# Designing a minibinder against 3-oxoacyl-[acyl-carrier-protein] reductase

The target is 3-oxoacyl-[acyl-carrier-protein] reductase.

Target sequence: MVRRVQEEHGKLDILVNNAGIQYVAPVHEFPEDKWNQIIEVILNAPFHATKAALPAMIDAGWGRVVNTGSMHALVASPFKSAYNAAKHGIAGFTKTAALEVATTGVTVNAVCPGYVMTELIERQLENQAKTRGIPKEKVIKDVLLVDQPIKRFVKPEEVGALVRHLCTDDAAAITGACLSIDGGWTAR

Starting binder sequence: MYYLKYIDSKGKKQKVAGKTLKEIYEKLFEIVKEDPNLNPLSIAIEDEDGDVVADPGFLSKDFKF

Computed backbone of the complex, before any changes:
């Protein structure tokens, strides 16, 4: 019974690679240990996970790999060299892995969000509004989200909805894609 | 040094150490094989400062988001 259920559905049908850490410094002052850690977490870990998961997906003739990219997989910001390199690397990895498995029923995609609201950002927002003496909405639009045209954070549930769609049978023709959900950040 | 945290199929919190992320992911695949009913949304990987650096999802096709 347990083996039959696992064979019908597979316990590794869907792999979501979600990883992210940041360090901010000029390139010539960037600590090598922080560089190496960011590459290991953002780029190497999804490779290890995908390498382990793909054989079963290929054998089953169905699978979904969804990598967490960023608008920084497509464009860049200064002082975030390791993060940008690793996120651009995930875009390249997504494309090549997708091409290798294209005929197997497995898809490999990246979702590329802009800034997403977190509890840490909410707390920083309150502090910046007080320090600057301006409304919270103006801090959002003019300070934090100056390059995100919708002038609000992307919601975690909005990213989740895109991931859910990519994991459906209806998404079988979406593969090798780096799909922006960034409020227009990368449209310009 | 990294720490893998998850809630097993019995509802018990588990914590496993590894020197590298490669080692952590190797242990995670073994754990998922041996305990296929663990809570797949509970998986988190922390660095030595306790910050979550990754929270991969290993899901079945029938999983409801």
């Amino acid at each position: 019974m347990v083996r039959r259920v696992q064979e019908e559905h597979g316990k590794l049908d869907i792999l979501v690679n979600n990883a992210g850490i940041q360090y901010v410094a000029p390139v010539h002052e960037f600590p090598e240990d922080k560089w190496n850690q960011i590459i290991e977490v953002i780029l190497n870990a999804p490779f290890h996970a995908t390498k382990a998961a793909l054989p079963a997906m290929i054998d089953a003739g169905w699978g979904r790999v969804v990598n967490t990219g960023s608008m920084h997989a497509l464009v860049a910001s200064p002082f975030k060299s390791a993060y940008n390199a690793a996120k651009h690397g995930i875009a390249g990895f997504t494309k090549t892995a997708a091409l290798e498995v294209a005929t197997t029923g497995v898809t490999v995609n990246a979702v590329c969000p802009g800034y997403v609201m977190t509890e840490l950002i909410e707390r920083q927002l309150e502090n910046q509004a007080k320090t600057r003496g301006i409304p919270k909405e103006k801090v959002i639009k003019d300070v934090l989200l100056v390059d995100q045209p919708i002038k609000r954070f992307v919601k975690p549930e909005e990213v989740g909805a895109l991931v859910r769609h990519l994991c459906t049978d209806d998404a079988a023709a979406i593969t090798g894609a780096c799909l922006s959900i960034d409020g227009g950040w990368t449209a310009r | 040094m990294y720490y893998l945290k998850y809630i097993d199929s019995k509802g018990k919190k588990q914590k496993v150490a590894g020197k590298t992320l490669k080692e952590i992911y190797e242990k995670l695949f073994e754990i998922v094989k041996e305990d296929p009913n663990l809570n797949p949304l509970s998986i988190a990987i922390e660095d030595e400062d306790g910050d979550v650096v990754a929270d991969p999802g290993f899901l079945s096709k029938d999983f409801k988001f």

Every structure and binding outcome described here is a computed prediction, not a measurement.

## The binder's fourth strand and flanking loops

Round 1 tries P56Q+G57N+K61H, and predicted affinity is far lower. In the starting design, binder G57 pairs its backbone with target V16, P56 grazes target V16 and N18, and K61 packs against target D13 and W62 while forming a salt bridge with D169. The variant cannot be placed on the target with confidence, so there are no new contacts to read. Losing the lysine's charge or the proline's rigidity could matter, but the three mutations cannot be separated. The starting design remains the incumbent, the best so far.

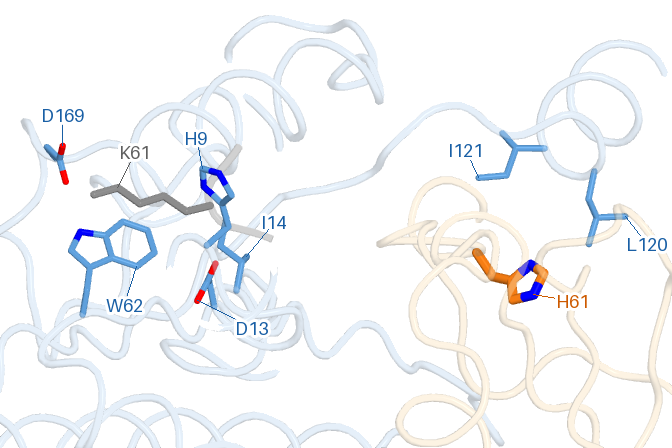
K61H near target D13, W62 and D169, with the variant laid onto the earlier design's pose; the old side chain is gray, the new one orange and target residues blue. These views use one predicted model apiece and draw its polar contacts as dashes; the description keeps to bonds found in a majority of the models.

In round 2, D55R is predicted to strengthen binding. The binder's aspartate packed and hydrogen-bonded against target N18. Arginine keeps only the backbone bond to N18 but reaches target E119 for a salt bridge, and binder L21 picks up target A45. A long, positive side chain plausibly suits this acidic neighbor better than a negative one. D55R is carried forward.

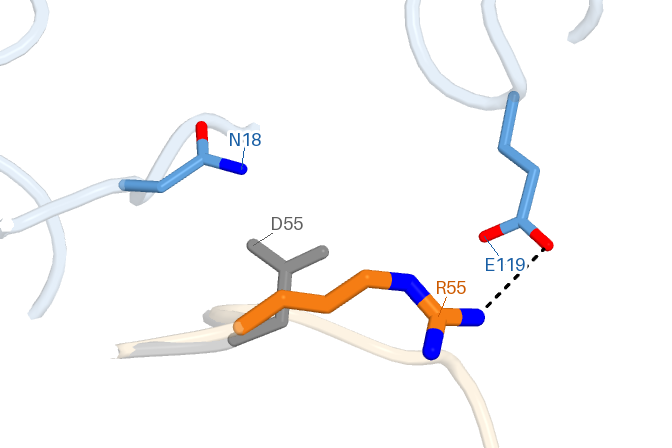
D55R with target N18 and E119.

Round 3 brings R55K+L59I, a predicted loss. Lysine keeps the charge and the backbone bond to target N18, but the E119 bridge disappears. Isoleucine, like leucine, pairs with the backbone of target D13 and I14 and packs on I14. Elsewhere, binder S60 gains target K11 while binder F29 loses target A53. The shorter reach of lysine may be the cost, though either mutation could contribute. Neither is kept.

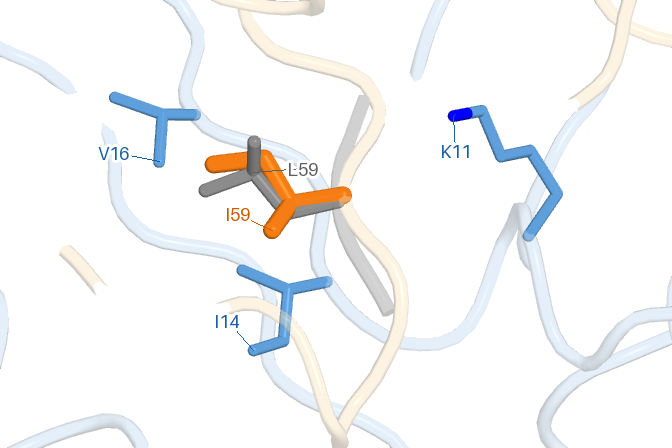
L59I with target K11, I14 and V16.

With V53L in round 4, predicted affinity is about the same. Both binder residues hydrogen-bond through the backbone to target G20 and pack against I21 and V41, although binder L21 slips off target A45. This hydrophobic patch seems to accept the extra carbon without rewarding it, and valine stays.

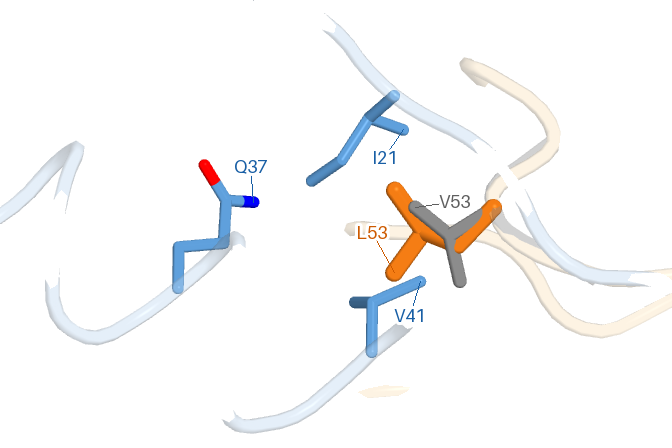
V53L with target I21, Q37 and V41.

## The binder's helix and the strand pairing

Round 5 combines K12E+V32I+G57M for a predicted gain. Binder position 12 has no steady contact with either charge, and position 32 goes from packing on target L12 to merely brushing K11. Methionine 57 preserves the backbone pairing with target V16 and adds side-chain packing against it, which glycine could not offer. That hydrophobic contact is the most visible explanation, though it is not tested alone. All three mutations enter the incumbent.

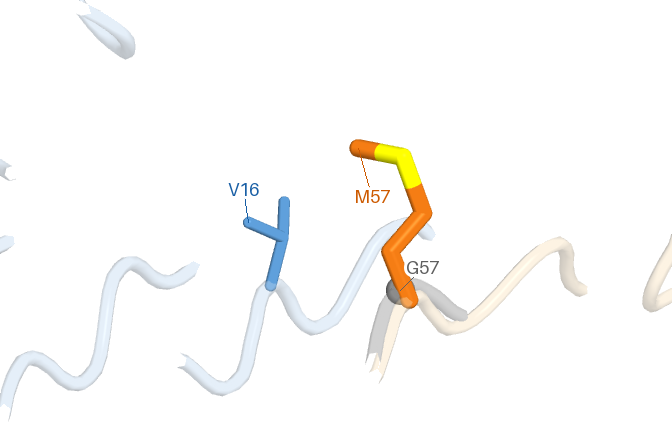
G57M with target V16.

In round 6, K22E+R55D is predicted to weaken binding greatly. Binder position 22 rests on target H48 before and after. Aspartate 55 keeps the backbone bond to target N18 and packs on it again, while the arginine's E119 bridge is already absent from the incumbent's model. No lost contact explains the drop. Two positive charges turning negative may be unfavorable, consistent with round 2's preference for arginine over aspartate. The variant is dropped.

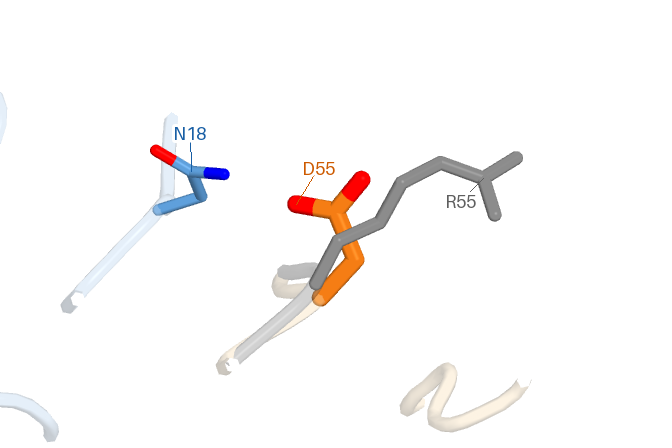
R55D with target N18.

F58Y, in round 7, leaves predicted affinity essentially unchanged. Either binder ring packs against target L12 and L15, and the hydroxyl finds no new partner. The shared aromatic ring presumably does the work, and phenylalanine is retained.

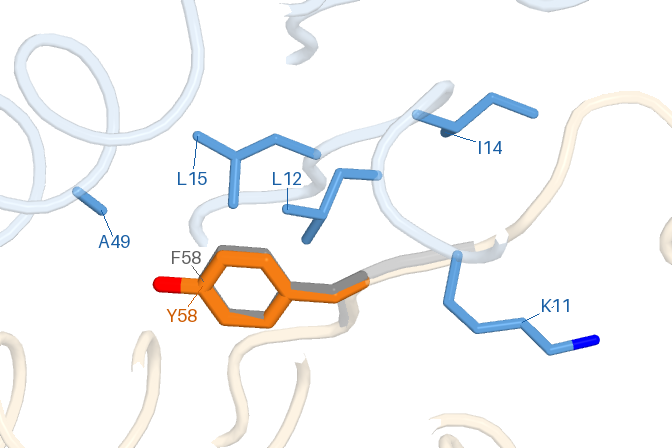
F58Y with target L12, L15 and nearby K11, I14 and A49.

Round 8 tests L21F+L59E+K61R, which is predicted to be severely damaging. Binder F21 keeps leucine's packing on target E40 and V41, adding A45 and a backbone hydrogen bond to E40. Binder R61 reproduces the lysine's contacts. Binder E59 holds the strand pairing but trades packing on target I14 for a salt bridge with K11. These contacts hardly account for so large a loss. A carboxylate beside hydrophobic I14, or crowding by the larger residues, might be responsible. The incumbent stands.

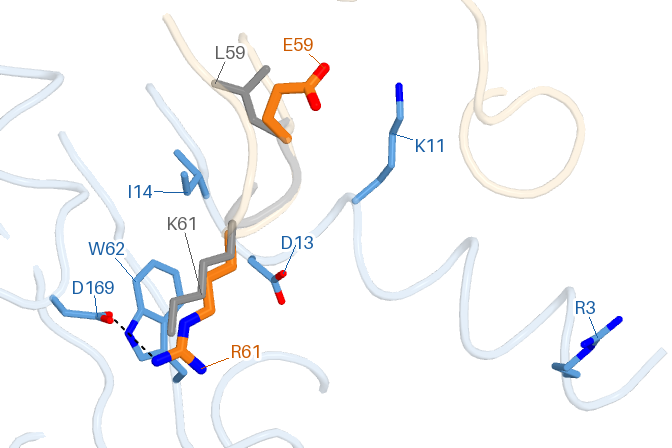
K61R and L59E with target K11, D13, I14, W62 and D169.

Round 9's A54L is predicted to be tolerated, with no real gain. Binder alanine packs on target A19, and leucine extends this to V41 and A45, while binder P36 gains a backbone hydrogen bond to target K11. There is evidently room here, but more contacts need not mean higher predicted affinity. Alanine stays.

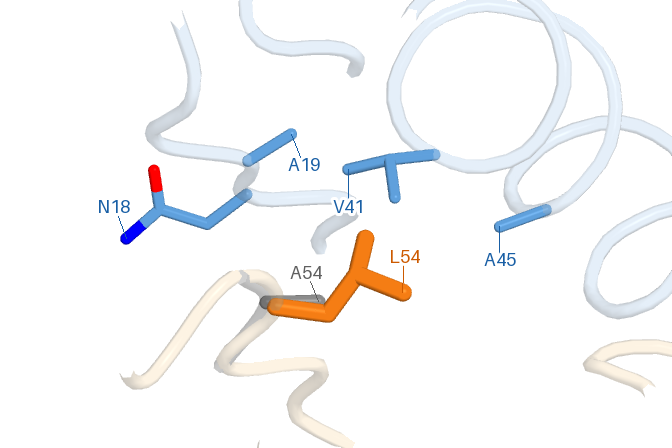
A54L with target N18, A19, V41 and A45.

For I32F+L59A in round 10, predicted affinity is higher. Where binder I32 only skimmed target K11, phenylalanine packs on both K11 and L12. Alanine 59 gives up packing on target I14 and a backbone bond to K11, yet still pairs with D13 and I14. Binder P36 now meets target G10, and binder F65 gains contacts with target V163 and R164. The ring may fill space beside L12, or the smaller alanine may let the strand settle. Both are adopted, and lost I14 packing alone now looks an unlikely explanation for round 8.

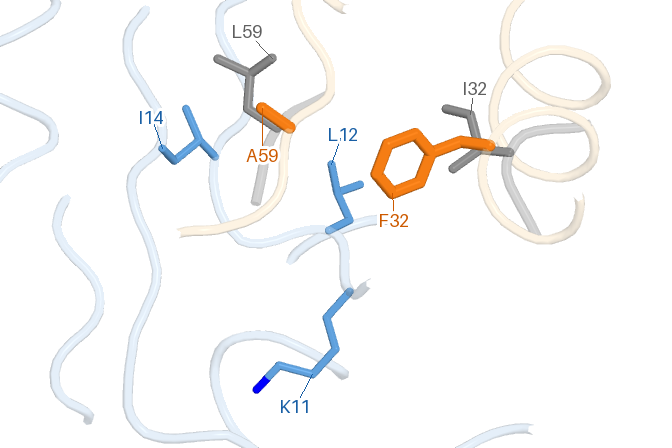
L59A and I32F with target K11, L12 and I14.

## The helix face and the loops around the strand

Round 11 introduces F29I+V52I+M57I, with little change in predicted affinity. Binder F29 spans target L12, A49, A52 and A53, whereas isoleucine reaches only A52. Binder position 52 loses a faint touch on target G20, and I57 pairs and packs with target V16 just as methionine does. Binder F65 also leaves target V163. The contacts do not explain why this thinner packing costs so little, and the incumbent is unchanged.

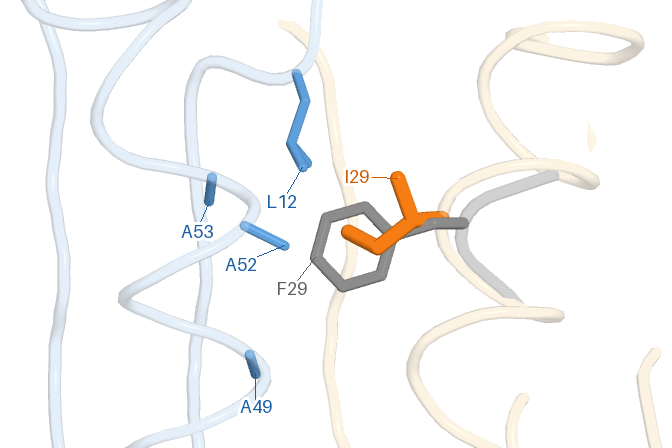
F29I with target L12, A49, A52 and A53.

In round 12, Y25I+P36Q+S60R is predicted to be advantageous. Binder I25 keeps tyrosine's packing on target A45 and A49 and adds H48. Binder position 36 shifts from target G10 to K11. Serine 60 hardly engaged the target, but arginine packs along K11, hydrogen-bonds to its backbone and forms a salt bridge with D13. Binder K33 also comes to rest on target E8. A compact hydrophobe against alanines and a positive charge beside an aspartate both make chemical sense, but the credit cannot be divided. This variant becomes the incumbent.

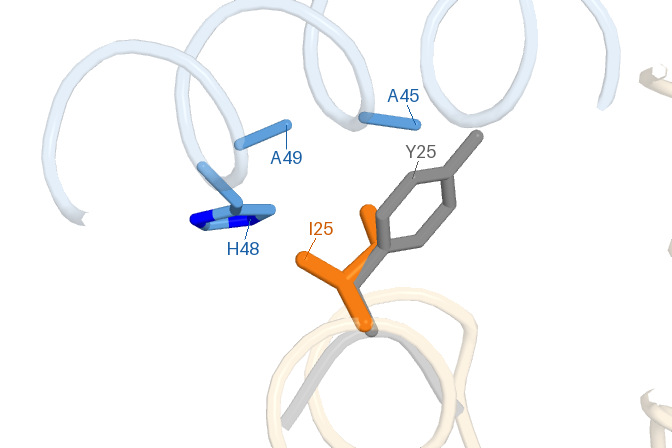
Y25I with target A45, H48 and A49.

Round 13, R55I+M57I+K61Y, gives a large predicted loss. Binder I55 retains the backbone bond to target N18, and I57 retains both contacts with target V16. Binder Y61 still sits against target D13 and W62 but cannot form the D169 salt bridge, and binder K33 leaves target E8. Since M57I appeared in round 11 without evident harm, suspicion falls on the two lost positive charges. None of these mutations is kept.

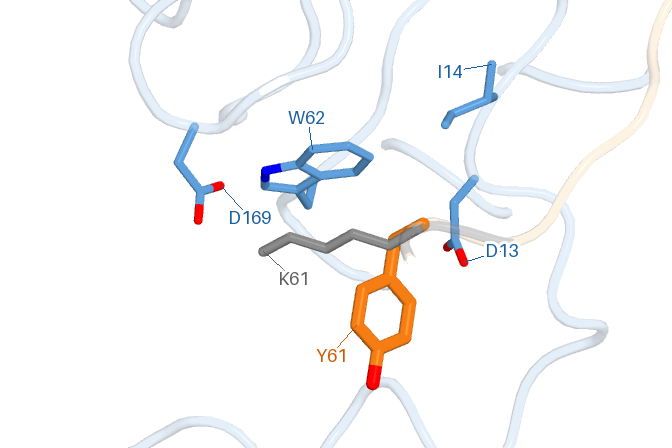
K61Y with target D13, I14, W62 and D169.

F32Y in round 14 makes no appreciable difference to predicted binding. In this comparison both binder rings pack only on target L12. As at position 58, the hydroxyl appears to add nothing to a hydrophobic contact, so phenylalanine remains.

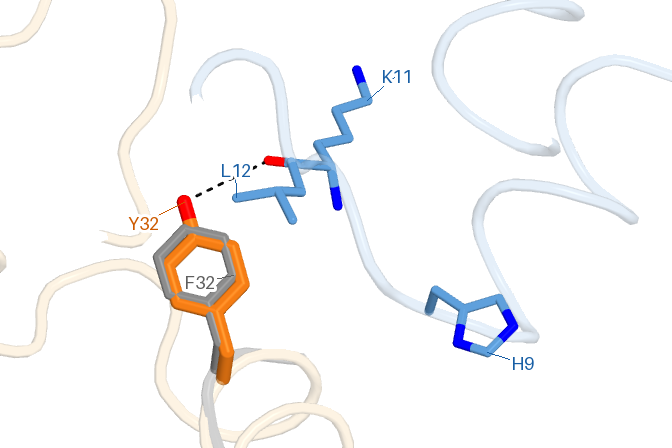
F32Y with target H9, K11 and L12.

## The patch at target I21 and V41, and the helix's far end

Round 15 tries Y2F+Q36E+V53L, and predicted affinity stays roughly level. Binder position 2 loses its glancing contact with target Q37 and V41. Binder E36 only brushes target K11, forming no salt bridge despite the opposite charges. Binder L53 keeps target G20 and V41 but leaves I21, and binder L21 again loses target A45. These small losses seem affordable, but the variant is not adopted.

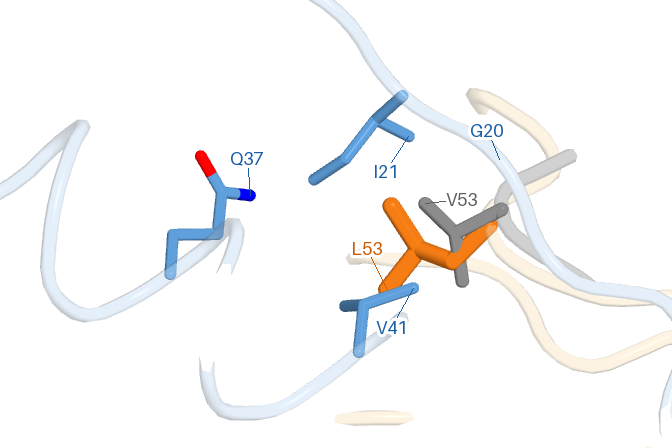
V53L with target G20, I21, Q37 and V41.

In round 16, Y2V+F32I+V53S is predicted to weaken binding sharply. Binder V2 has no steady contact, and I32 packs on target L12 as the ring did. Binder S53 retains target G20 and V41 but loses I21. Farther away, binder K33 and Q36 release target E8 and K11, and binder F58 shifts from target L12 to A49. Round 15 lost the I21 contact harmlessly, so likelier causes are a polar serine on a hydrophobic patch, the smaller residue at 32, or a binder fold disturbed by Y2V. The incumbent holds.

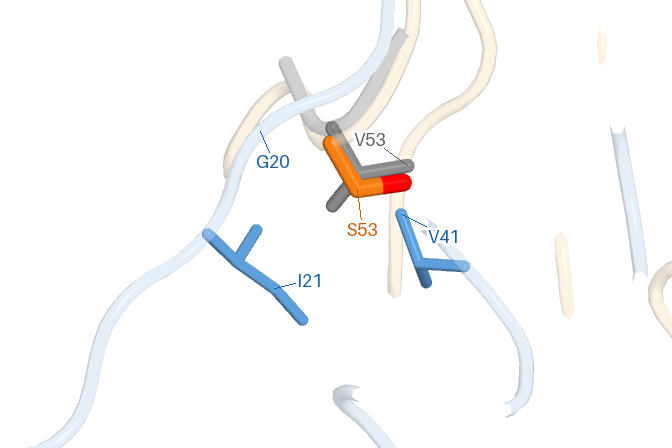
V53S with target G20, I21 and V41.

## What the target wants from a binder

The best design is the one from round 12. It differs from the start by K12E+Y25I+V32F+P36Q+D55R+G57M+L59A+S60R, and has a confidently modelled interface and much higher predicted affinity.

Final binder sequence: MYYLKYIDSKGEKQKVAGKTLKEIIEKLFEIFKEDQNLNPLSIAIEDEDGDVVARPMFARKDFKF

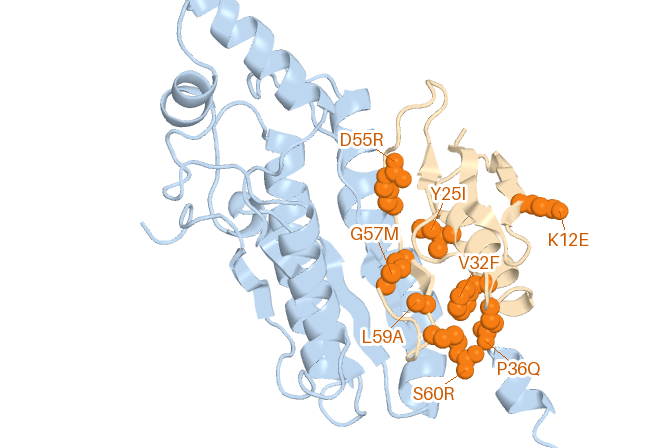
The whole final complex, with the target pale blue, the binder pale orange and side chains that differ from the start as orange spheres.

The predictions favor a binder whose backbone, at positions 53, 55, 57 and 59, pairs with the target from G20 back to D13. Along this stretch they favor valine or leucine at 53, methionine or isoleucine at 57 against target V16, and an aromatic ring at 58 against target L12 and L15. Alanine suffices at 54 and 59.

On the binder's helix, they favor a hydrophobic face: L21 on target V41, I25 on target A45, H48 and A49, F29 (or perhaps isoleucine) on target A52, and an aromatic residue at 32 on target L12. Binder F65 adds an untested contact with target V163, R164 and C167.

They also favor positive charges: arginine at binder 55, although its bridge to target E119 does not persist, arginine at 60 facing target D13, and lysine at 61 facing target D169. Every variant replacing K61, or replacing R55 once installed, is predicted to bind more weakly, though always alongside other mutations. With the same caveat, the predictions argue against acidic residues at binder 22 and 59, phenylalanine at 21 and serine at 53. Extra bulk at 53 or 54, or a hydroxyl on the rings at 32 or 58, brings no predicted gain.